# An antibody Fv against an RpiB/LacA/LacB sugar-phosphate isomerase

We begin with this antibody Fv: VH: QVQLQESGPGLVKPSETLSLTCTVSGFSISDNYLHWVRQAPGKGLEWLGVIFQEDNADYNTPFTSRLTISVDTSKNQFSLKLSSVTAADTAVYYCARGGSGYGSHWGQGTLVTVSS VL: EIVLTQSPDFQSVTPKEKVTITCRASQSVDFLLHWYQQKPDQSPKLLIKHADILHSGIPSRFSGSGSGTDFTLTINSLEAEDAATYYCQQTLDEPPTFGQGTKLEIK

It sits against helices and loops of its target, a sugar-phosphate isomerase of the RpiB/LacA/LacB family: MKVILATDRDGFQLKETIKNFLLHSGYEVIDLNSTHGSEDFVDSTVNAVQEFRKHKHARAILFDKYGHSFMPANKFKGIICAAVSDEHSSMMTIRHNSTPIINLGSGITGDILAVEIVKTFLEHDYDAGRHQVRIDMLNKLC

All the structures and outcomes here are computed, and none is measured. Antibody residues carry H: or L: for the heavy or light chain, numbered sequentially along each, while target residues have no prefix.

The heavy chain meets the target loop from L32 to T35 and reaches D43, N47, E51 and K54. The light chain covers a hydrophobic patch of V42, V46 and F76, and L:K49 forms salt bridges with D40 and D43.

## The F76 patch and the S34 loop

Our first design carries L:L92V in CDR-L3, where leucine only grazes Q50, R53 and F76. Predicted affinity decreases sharply. The variant has no reliable pose, and such light contacts do not explain the loss, though valine's branching next to the backbone may fit this loop poorly.

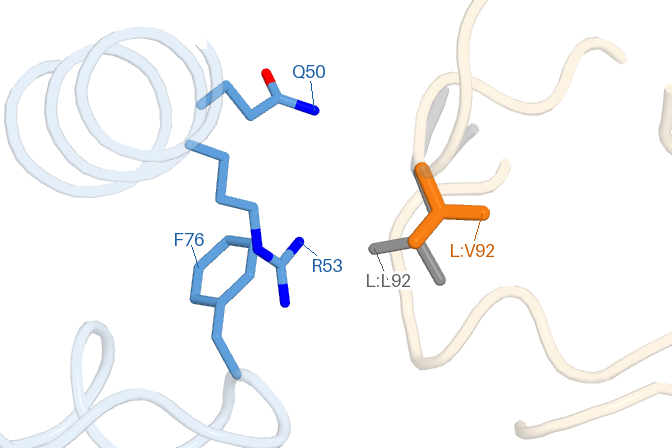
L:L92V beside Q50, R53 and F76, with the old side chain gray, the new one orange and target residues blue. The close-ups each come from a single predicted structure, whose polar contacts are dashed; a bond that most other predictions lack is treated as absent in the text.

Next comes H:D31E/H:N56L. The CDR-H1 aspartate lies against N33, S34 and T35, hydrogen bonding to the backbone and side chains of S34 and T35, while the CDR-H2 asparagine hydrogen bonds to E51. The pair is predicted to be very harmful, and its new contacts are uncertain. Glutamate may overreach the loop, and leucine's side chain cannot hydrogen bond, so either could be responsible.

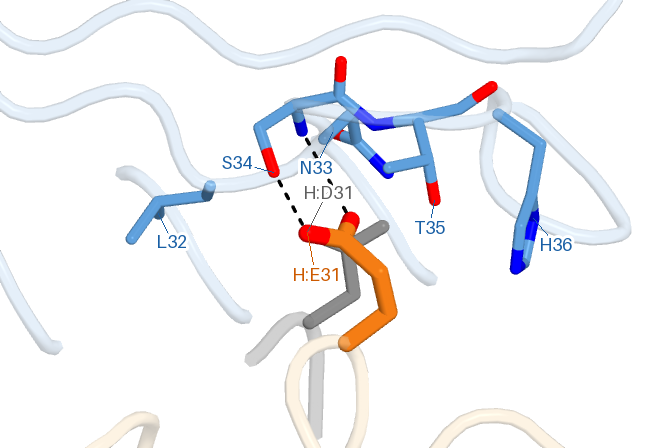
H:D31E at the target loop from L32 to H36.

What about L:F31Y? This CDR-L1 phenylalanine rests against V46, K75 and F76. With tyrosine, predicted affinity decreases. We have no dependable structure to inspect, but the added hydroxyl may be costly to bury against a largely nonpolar surface.

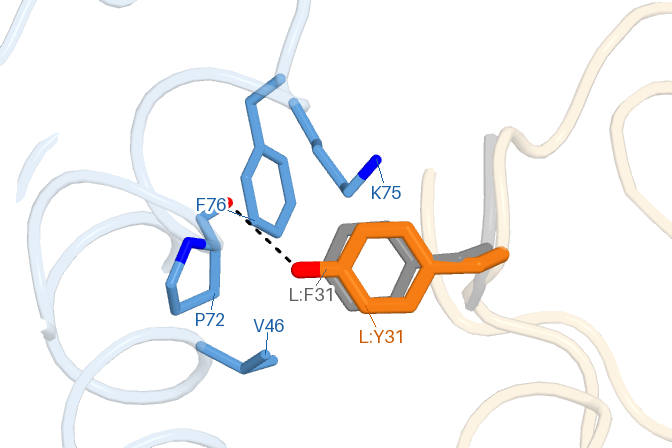
L:F31Y among V46, P72, K75 and F76.

## Around CDR-H2 and CDR-L1

H:D58E lengthens a CDR-H2 side chain that forms a salt bridge with K54. The swap is predicted to be harmful. Where the glutamate settles is unclear, but since the charge is unchanged, reach or flexibility probably matters.

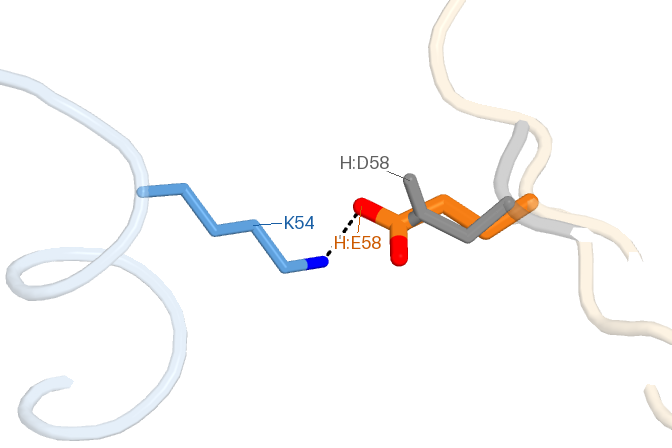
H:D58E next to K54.

Now take H:S30L/H:F52I. The CDR-H1 serine brushes S34, and the CDR-H2 phenylalanine leans on the target's L32. Here predicted affinity decreases, and no clear pose emerges. Isoleucine may cover L32 less well than a flat ring, although we cannot separate the swaps.

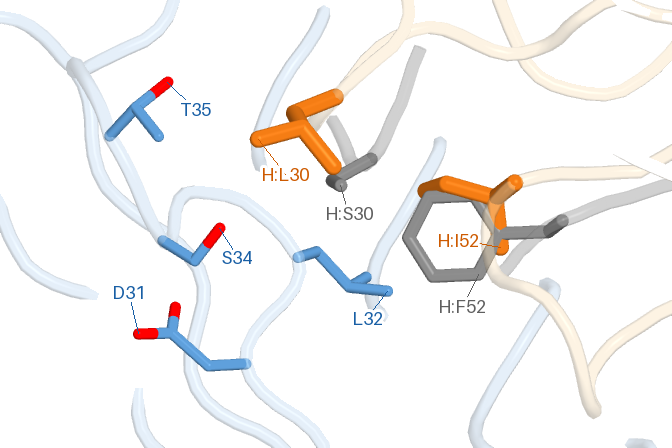
H:S30L/H:F52I with target residues D31, L32, S34 and T35.

H:N56D/L:D30S changes the asparagine bonded to E51 and a CDR-L1 aspartate at the fringe of K75, F76 and K77. The result is a large decrease in predicted affinity. Without a trustworthy pose, we can only infer that the new aspartate repels E51, or that serine gives up an attraction to the lysines.

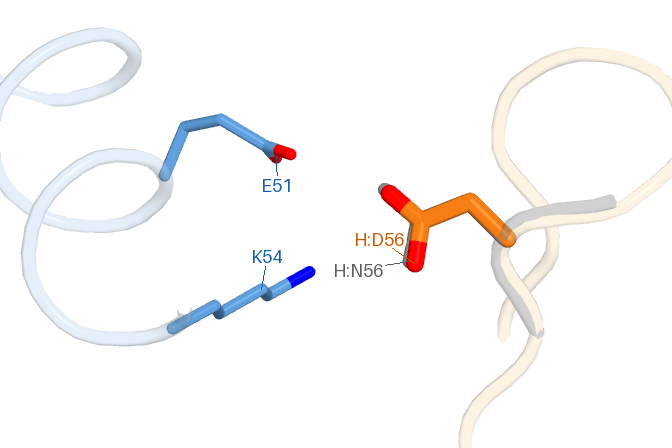
H:N56D near E51 and K54, with the variant laid onto the earlier design's pose.

In L:L32W/L:S56A, the CDR-L1 leucine nestles against V46 and F76, while the CDR-L2 serine has no lasting target contact. This design is predicted to be strongly harmful, so the start remains the best design so far. The variant cannot be placed with confidence, but crowding by the bulky tryptophan seems the likelier cause.

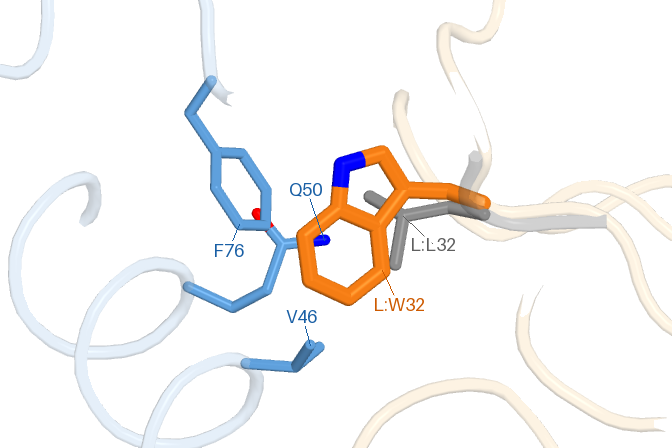
L:L32W beside V46, Q50 and F76, overlaid on the earlier design's pose.

## CDR-H1 and CDR-H3

Consider H:S30I/H:Y33R. The serine skims S34, and the tyrosine lies against N47 while hydrogen bonding to E51. Predicted affinity increases, and we carry both swaps forward as the best design so far.

H:I30 now rests on T35, and H:R33 both touches and hydrogen bonds to N47. Nearby, the backbone bond to N47 passes from H:S100 to H:G99, and H:S100 gains contact and a hydrogen bond with D43. The tyrosine's bond to E51 goes, as does that from H:N56, and H:D31 loses its packing against T35 while keeping its hydrogen bonds. A better fit around N47 and D43 may outweigh those losses, but neither swap can take sole credit.

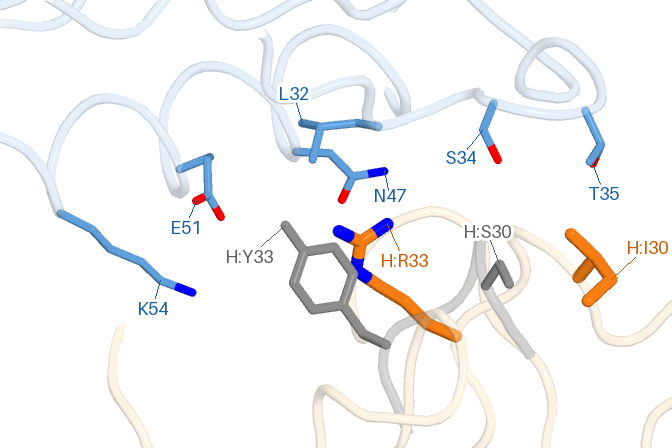
H:S30I/H:Y33R with target residues L32, S34, T35, N47, E51 and K54.

On that background comes H:Y102T, at a CDR-H3 tyrosine that presses against D43 and hydrogen bonds to it. Predicted affinity decreases steeply. The pose is unresolved, but threonine is probably too short to put its hydroxyl in the same place.

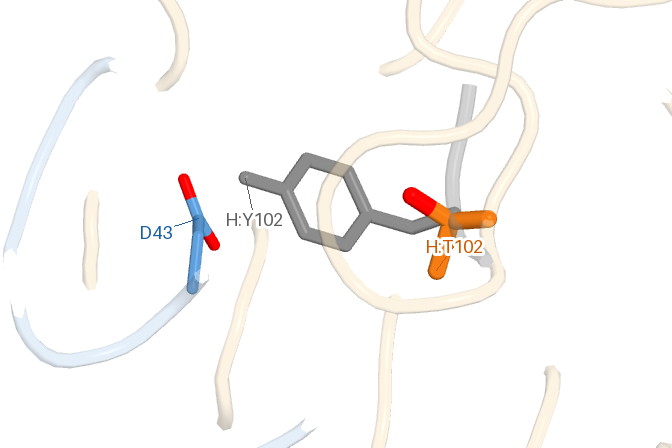
H:Y102T next to D43.

H:D31R returns us to the aspartate that touches N33 and S34 and hydrogen bonds to S34 and T35. Arginine is predicted to be very harmful, and leaves the binding geometry uncertain. Together with the earlier glutamate design, this suggests that the loop suits a short hydrogen-bond acceptor.

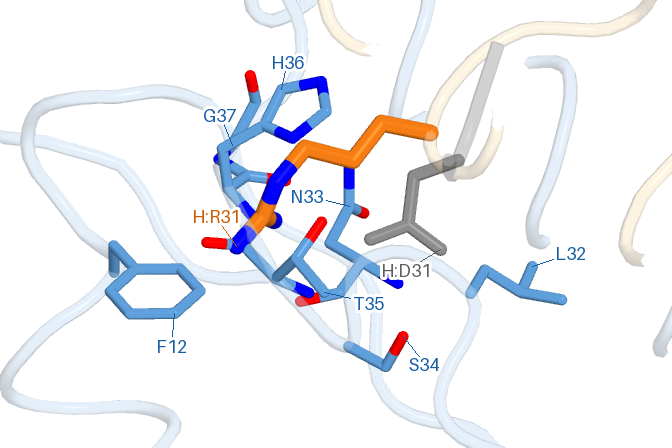
H:D31R near F12 and target residues L32 to G37, overlaid on the earlier design's pose.

## The Q50 and R53 region and the target's D31 strand

With L:L92E, we replace a leucine whose backbone, in the best design so far, hydrogen bonds to Q50. The swap is predicted to be helpful, and it joins H:S30I/H:Y33R in the best design so far. The glutamate forms a salt bridge with R53 in place of that bond. It likely offers both the reach and the complementary charge that valine lacks.

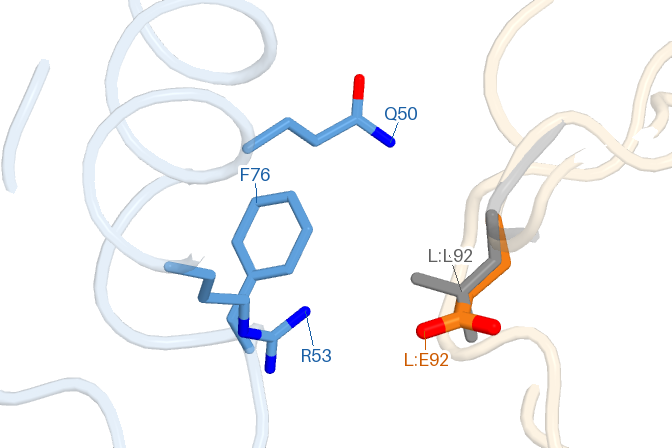
L:L92E beside Q50, R53 and F76.

Then we have H:Q53G/L:D30G. The CDR-H2 glutamine hydrogen bonds to the backbone of the target's D31, and the aspartate makes glancing contact with R53, K75, F76 and K77. Predicted affinity decreases greatly. Neither glycine keeps a steady contact, and H:D31 loses its packing against S34. The missing hydrogen bond, the lost charge and looser loops could each contribute.

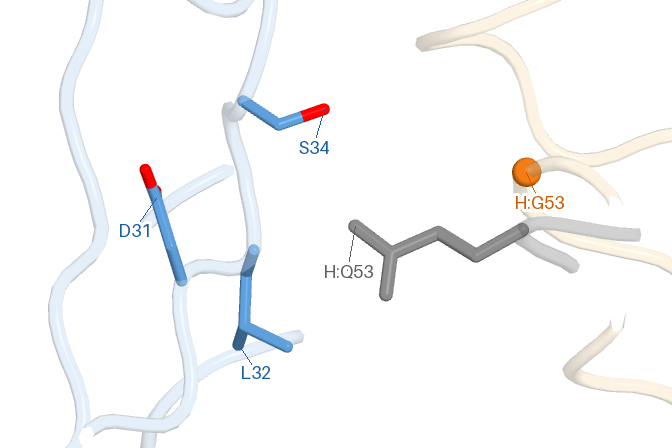
H:Q53G with target residues D31, L32 and S34.

L:H50M/L:T91Y alters a CDR-L2 histidine lying against V42 and a CDR-L3 threonine whose backbone hydrogen bonds to Q50. Together the swaps are predicted to be highly harmful. No convincing pose tells us why, though tyrosine might displace CDR-L3, or methionine might fit V42 less well than the ring.

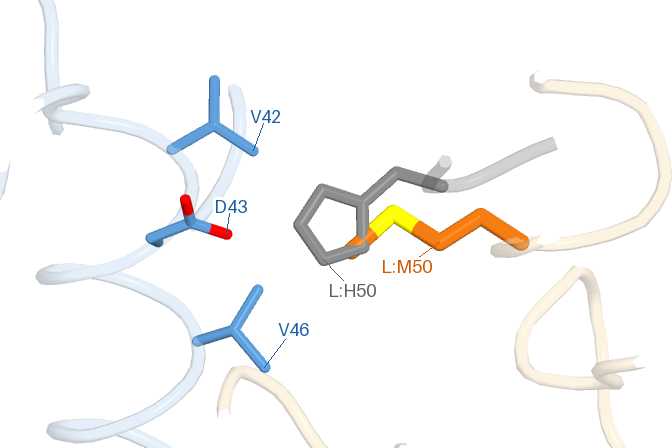
L:H50M beside V42, D43 and V46.

H:Q53G/L:D30I again replaces the glutamine bonded to the target's D31 backbone, now with isoleucine for the aspartate bordering R53, K75, F76 and K77. We see a large decrease in predicted affinity. The glycine has no stable contact, although L:I30 settles against K75 and F76, and L:F31 gains contact with V42. H:R33 also comes close to the like-charged K54. Both designs containing H:Q53G fare badly, which points to the glutamine, but both also remove L:D30, so the cause stays open.

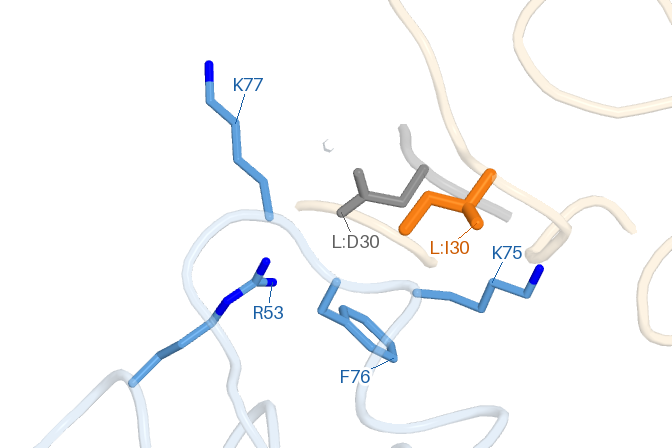
L:D30I among R53, K75, F76 and K77.

## The interface as a whole

The best design overall carries H:S30I/H:Y33R/L:L92E: VH: QVQLQESGPGLVKPSETLSLTCTVSGFSIIDNRLHWVRQAPGKGLEWLGVIFQEDNADYNTPFTSRLTISVDTSKNQFSLKLSSVTAADTAVYYCARGGSGYGSHWGQGTLVTVSS VL: EIVLTQSPDFQSVTPKEKVTITCRASQSVDFLLHWYQQKPDQSPKLLIKHADILHSGIPSRFSGSGSGTDFTLTINSLEAEDAATYYCQQTEDEPPTFGQGTKLEIK

Its predicted affinity increases greatly over the start. Its interface, modelled with moderate confidence, also includes a salt bridge from H:R97 to E39.

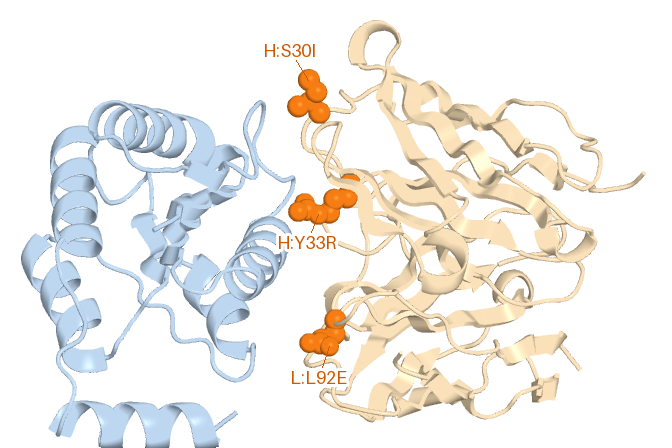
The final complex, with the target pale blue, the binder pale orange and the side chains of H:S30I/H:Y33R/L:L92E as orange spheres.

So what does this target want? On the heavy chain, the predictions favor well-placed polar groups: a short aspartate at H:31 for S34 and T35, a tyrosine at H:102 reaching D43, and probably a glutamine at H:53 for the target's D31 backbone. They also favor isoleucine at H:30 and arginine at H:33 as a pair, meeting T35 and N47.

On the light chain, they favor nonpolar side chains, L:F31 and L:L32, over V46 and F76, with L:H50 and L:I53 against V42. Complementary charges border that patch, with L:E92 facing R53 and the unvaried L:K49 facing D40 and D43.

The predictions argue against valine at L:92, a long side chain at H:31 or a short one at H:102, and even the conservative swaps L:F31Y and H:D58E. More tentatively, because these swaps come in pairs, they discourage extra bulk at L:32 or L:91 and replacing H:F52, H:Q53, H:N56 or L:D30.